Side-chain swaps in a minibinder against a primosomal protein N' domain

The target was a Eubacteriales protein containing the 3' DNA-binding domain of primosomal protein N'. Its site combined aromatic side chains, exposed lysines, an arginine and a small polar loop.

Target sequence: MLIKVQFLKEDKPSGREYTYRSDVPVKVGDKVQINSSAKGIVTEIDVPEEEVAAFADKVKSIVGLVEESETNKE

Starting minibinder, 88 residues: HLSRRQKRRRVRRLLERMLRIIEREREPAVMFAALSRTADEIPAVMDPYSHVPQFVGQVNAEAAQKGLSLAQIKRKLREFVLETLEDL

Modelled complex:
Amino acid sequence: MLIKVQFLKEDKPSGREYTYRSDVPVKVGDKVQINSSAKGIVTEIDVPEEEVAAFADKVKSIVGLVEESETNKE
Amino acid sequence: HLSRRQKRRRVRRLLERMLRIIEREREPAVMFAALSRTADEIPAVMDPYSHVPQFVGQVNAEAAQKGLSLAQIKRKLREFVLETLEDL
């Protein structure tokens, strides 16, 4: 599944949206681990494959969802 | 084996090279080819910057689809590279 994410800088969404593949279900607003050190917020899900057709080989997969260190209500 | 600081320095140099390519090239096809080669080196140095080659490819595709002018292309690419340098 293709998704768009926005990188977190100091725990705030910052900068542009980038396209990634996700092997796990995610929802808009979910916090994800993009790669080894960067986290992001999902801004779009079910992105059409045709949007990335011309640069599909540059699209990487996210690591997964970020688990919070403490329980939040909702 | 490179330290985190050495990796950042190498990525900075690659991004600065991209700025020089953006400034000097007059033909979009030549510019995108050079940018793509340079950008592809960045994820191998620092995985967090894997979006850099993606953005170059995205602007290339958008330019072809929408008929963007050279000035519009350069503005999009320059803004992105400067933003990335600021985050580095």

All structures and binding outcomes here were computed by a predictive model, not measured.

At the start, the binder's third helix lay against target Phe7, Arg16, Tyr18, Thr19, Phe55 and Lys58. Its fourth helix paired acids with target Arg16 and Lys9, and its second did so with Lys58. Each mutant was made from and compared with the working design, the best one so far.

Introducing S50W and F80Y gave roughly steady predicted binding. Binder Trp50 rested on target Lys60, which serine had only grazed, while binder Tyr80 lay on target Arg16 and Tyr18 as phenylalanine had. Neither swap was kept.

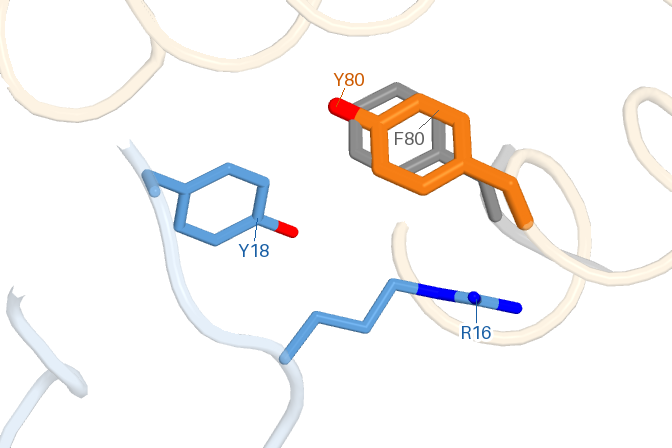
F80Y beside target Arg16 and Tyr18, with the old side chain gray, the new one orange and target residues blue. Dashes in these pictures mark polar contacts in a single prediction; the description keeps to bonds found in a majority of the models.

P53L with F80R appeared to impair modelled binding, leaving no reliable pose. Binder Pro53 had only brushed target Lys58, but Phe80 had covered target Arg16 and Tyr18. An arginine there may have repelled Arg16, although its effect was not isolated.

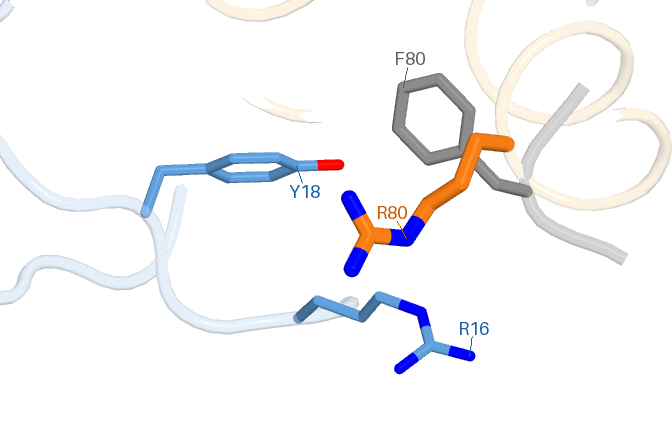
F80R beside target Arg16 and Tyr18.

D47N with F55D weakened predicted binding, and the binder's placement became uncertain. Binder Asp47, in the loop before the third helix, had touched target Asn35, and the binder's Phe55 had leaned on target Arg16. Losing either the loop's charge or the ring could have mattered.

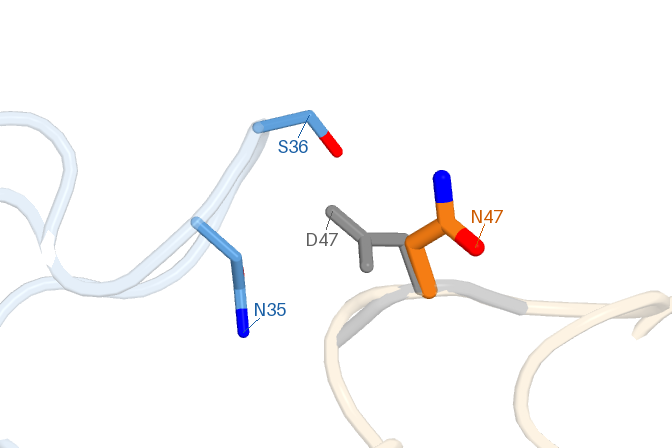
D47N laid onto the earlier design's pose, near target Asn35 and Ser36.

With E79D and E83R introduced, predicted binding was looser and no dependable complex emerged. Both fourth-helix glutamates had formed salt bridges with target Arg16. Shortening one and reversing the other's charge probably made this helix a poorer partner for the arginine.

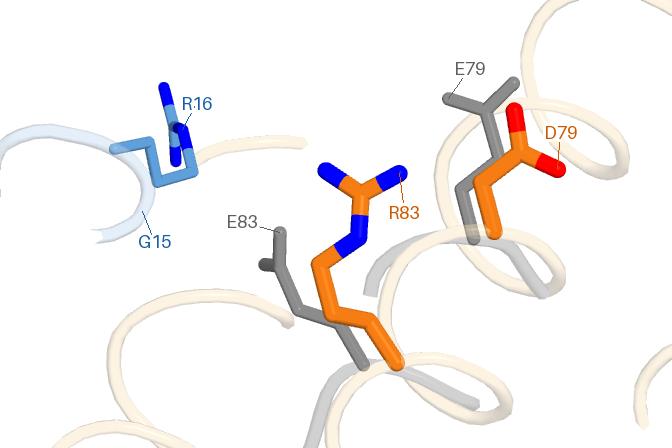
E83R and E79D near target Gly15 and Arg16.

K76F with E83Q appeared to impair computed binding, and the pose was unresolved. Binder Lys76 had made no lasting contact, whereas Glu83 had paired with target Arg16. Neutralizing that acid was a plausible cause, though the new phenylalanine could have contributed.

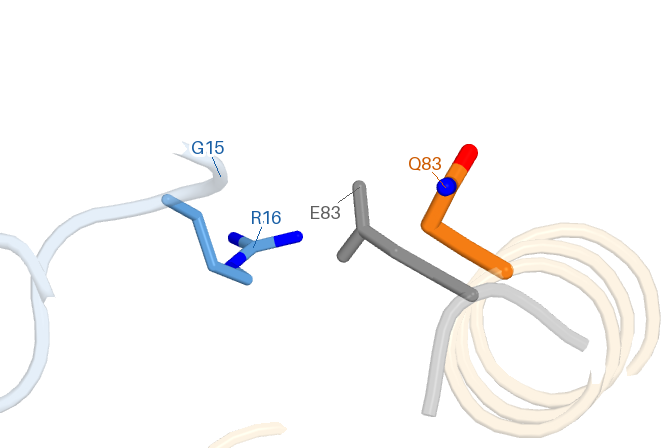
E83Q near target Gly15 and Arg16.

Q54E with G57F weakened modelled binding and gave no trustworthy pose. Binder Gln54, on the third helix, had hydrogen-bonded to the backbone of target Thr19 and nestled against Thr19, Phe55 and Lys58, while binder Gly57 had skimmed target Phe55. Glutamate's lack of an amide donor or crowding by the added ring might explain the loss.

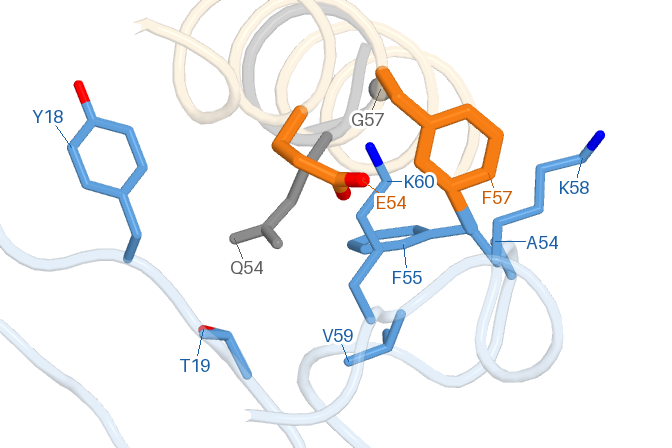
Q54E and G57F among target Tyr18, Thr19, Phe55 and Lys58.

Introducing Q54M and A61R loosened predicted binding, again without a settled pose. A methionine side chain could not replace glutamine's hydrogen bond to target Thr19, a possible cause. Binder Ala61 had scarcely reached target Ala54, and the arginine's role was unclear.

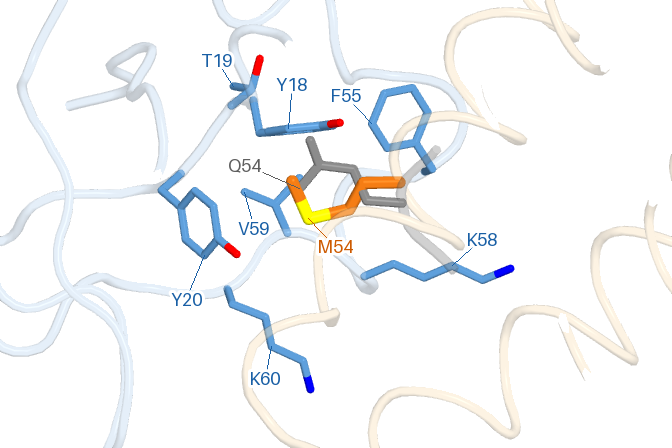
Q54M among target Tyr18, Thr19, Phe55 and Lys58.

D47Q with Q54D appeared to impair predicted binding, and the binder could not be placed reliably. Aspartate was probably too short and lacked the donor to engage target Thr19, while the loop swap may have disturbed the contact with target Asn35. Every replacement of binder Gln54 had fared worse, though always alongside another swap.

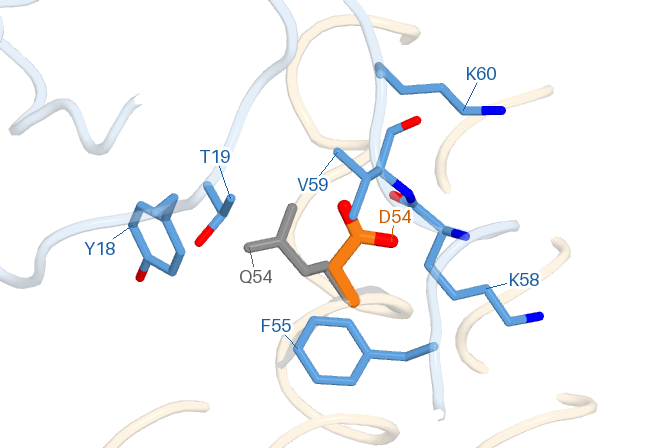
Q54D laid onto the earlier design's pose, near target Thr19, Phe55 and Lys58.

S50D with H51M greatly strengthened predicted binding. Where serine had hardly reached target Tyr20 and Lys60, binder Asp50 packed against both and hydrogen-bonded to Tyr20 and Asn35. Binder Met51 kept histidine's contact with target Tyr18 but not Phe7, and binder Pro53 settled onto target Lys58. An acid seemed well suited to a spot beside a hydroxyl and a lysine, but the credit could not be divided. Both swaps entered the working design.

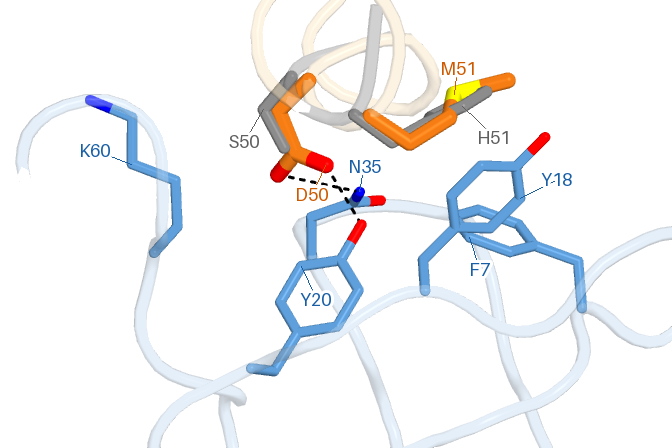
S50D and H51M with target Phe7, Tyr18, Tyr20, Asn35 and Lys60.

When P53W and Q58M were introduced, modelled binding became far looser, with no credible pose. Binder Pro53 had rested on target Lys58, and binder Gln58 on target Phe55. Tryptophan may have been too bulky, or the polar amide may have been missed.

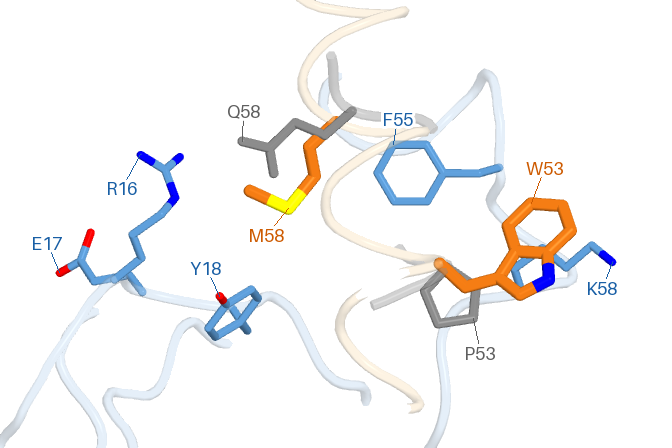
P53W and Q58M near target Glu17, Tyr18, Phe55 and Lys58.

D47Q alone appeared to impair computed binding. In the working design, binder Asp47 packed against and hydrogen-bonded to both target Asn35 and Ser36. Glutamine still touched Asn35 and bonded to Ser36 but lost the hydrogen bonds involving backbone. Binder Asp50 also lost its bond to target Asn35, and binder Glu79 its bridge to target Arg16. The longer, neutral side chain seemed to fit this loop less well.

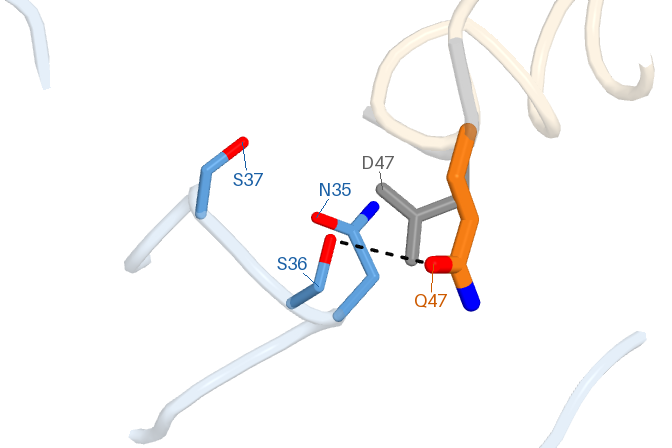
D47Q beside target Asn35, Ser36 and Ser37.

Q58R with K76E strengthened modelled binding. Binder Arg58 retained the packing against target Phe55 and added a hydrogen bond to the backbone of Glu17, plausibly through its longer reach. Binder Glu76 only grazed target Arg16, although replacing a positive charge nearby may have helped. Binder Asp47 stopped packing against target Asn35. Both swaps were carried forward.

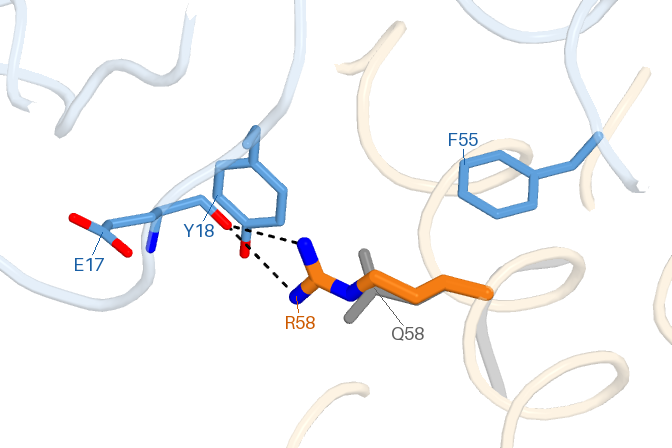
Q58R beside target Glu17, Tyr18 and Phe55.

Introducing D50L gave looser predicted binding. Binder Asp50 had hydrogen-bonded to target Tyr20 and lain against Tyr20 and Lys60, whereas leucine held no stable contact. Binder Asp47 regained its packing on target Asn35, but the net loss suggested that the acid at position 50 mattered in itself.

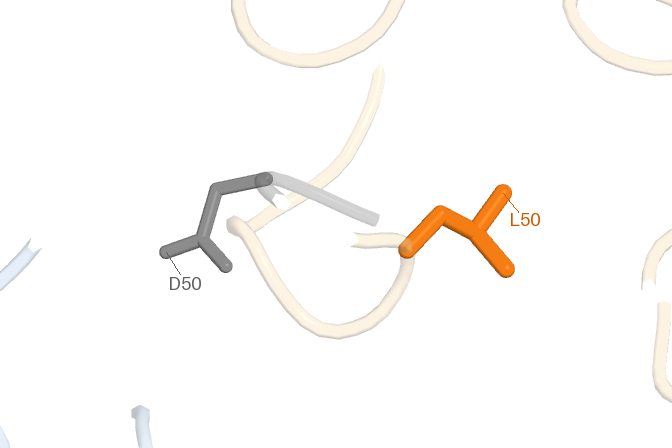
D50L with the old binder laid onto the new pose and no target residue close enough to draw.

R58I with E79H appeared to impair predicted binding severely. Binder Ile58 touched target Tyr18 and Phe55 but lost the bond to Glu17, and binder His79 gave up the salt bridge to target Arg16. Binder Phe80 came off target Arg16 and Tyr18, and binder Glu83 lost its bridge too, suggesting that the fourth helix had shifted. New contacts, from binder Glu76 to target Arg16 and binder Gln54 to target Tyr18, did not compensate.

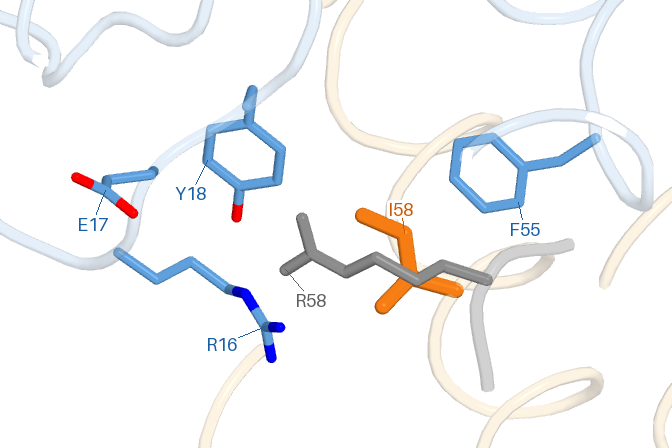
R58I near target Arg16, Glu17, Tyr18 and Phe55.

P48E strengthened computed binding by a large margin. The binder's loop proline had only brushed target Phe7, Asn35, Ser36 and Ser37. Glutamate hydrogen-bonded to Ser37 and packed against it, and binder Asp47 again rested on target Asn35. A flexible acceptor probably suited this polar loop better than a rigid ring. The swap joined the working design.

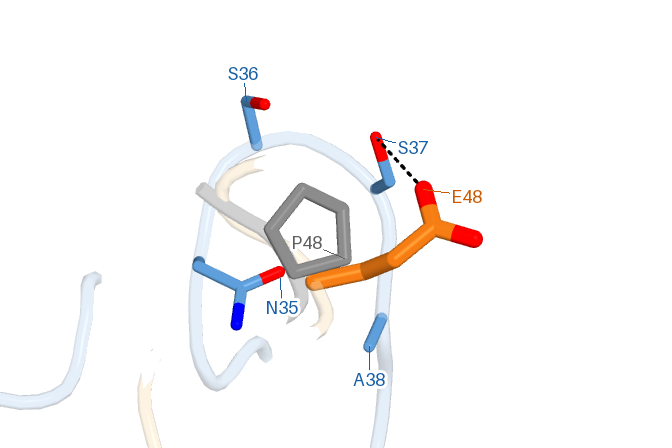
P48E beside target Asn35, Ser36, Ser37 and Ala38.

With D40W introduced, modelled binding loosened. On the binder's second helix, tryptophan lay against target Lys58 but could not replace aspartate's salt bridge, suggesting that charge mattered more than bulk here. Binder Asp87 also lost its bridge to target Lys9, for no evident reason.

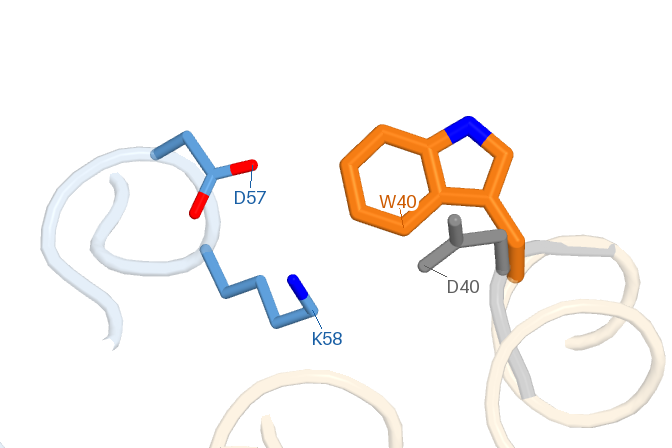
D40W beside target Asp57 and Lys58.

D47S appeared to impair predicted binding. Serine kept a hydrogen bond to target Ser36 but lost aspartate's other bonds and its packing against Asn35 and Ser36. Since a longer and a shorter neutral residue had both fallen short, aspartate's size, charge or both seemed important.

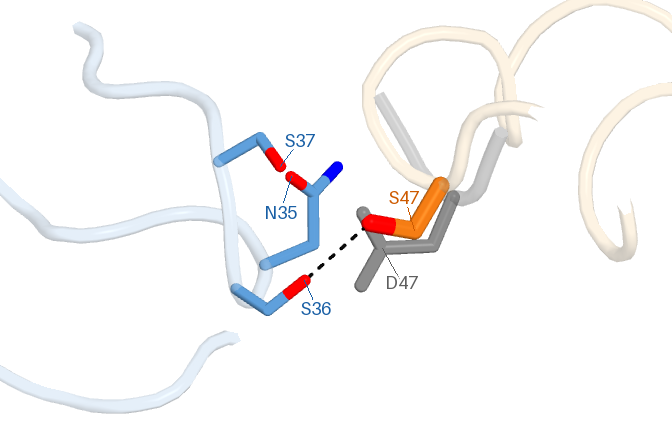
D47S beside target Asn35, Ser36 and Ser37.

M51W with G57Y left modelled binding essentially unchanged. Binder Trp51 covered target Phe7 and Tyr18, as methionine by then did, and binder Tyr57 added packing against target Phe55 and Lys58. Binder Asp50 gained a salt bridge to target Lys60, and binder Gln54 reached target Tyr18. However, binder Asp40 lost its bridge to target Lys58, and binder Asp47 traded some contact with target Ser36 for a bond to Ser37. Gains and losses may have cancelled, and neither swap was kept.

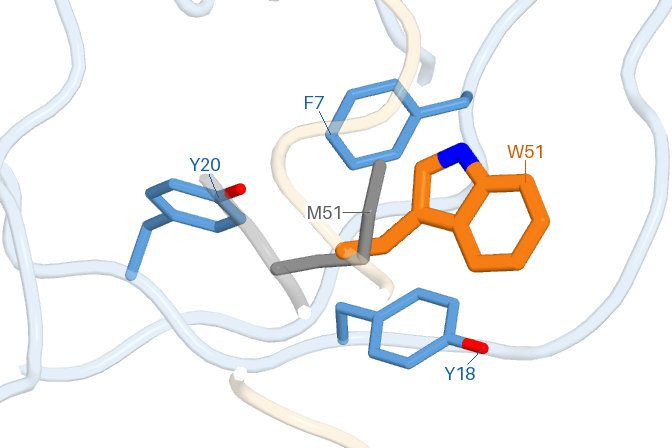
M51W beside target Phe7, Tyr18 and Tyr20.

The best design carried P48E, S50D, H51M, Q58R and K76E. It was predicted to bind far better than the start, with a confidently modelled interface.

Final sequence: HLSRRQKRRRVRRLLERMLRIIEREREPAVMFAALSRTADEIPAVMDEYDMVPQFVGRVNAEAAQKGLSLAQIKRELREFVLETLEDL

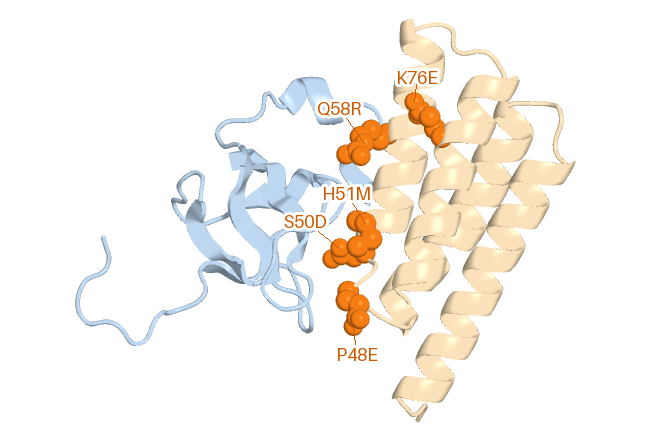
The final complex, with the target pale blue, the binder pale orange and side chains that differ from the start as orange spheres.

Overall, the predictions favored acidic and polar side chains around a modest hydrophobic patch. They preferred binder Asp47 and Glu48 against the target loop from Asn35 to Ser37, and binder Asp50 beside target Tyr20 and Lys60. The target's other basic residues at the site were also best met by acids, with binder Asp40 facing Lys58, Glu79 and Glu83 facing Arg16, and the untested Asp87 facing Lys9.

In the middle, the favored design used hydrogen-bond donors, binder Gln54 and Arg58, to reach the target backbone at Thr19 and Glu17 while resting on target Phe55. Nonpolar binder Met51, Phe55 and Phe80 covered target Phe7, Tyr18 and Arg16, and compact binder Pro53 sat against target Lys58. Evidence for these positions came from paired swaps and was less certain. The predictions disfavored replacing the contacting acids with neutral or hydrophobic residues, putting positive charge on the fourth helix opposite target Arg16, and giving up backbone hydrogen bonds, and no mutant with added aromatic bulk came out ahead.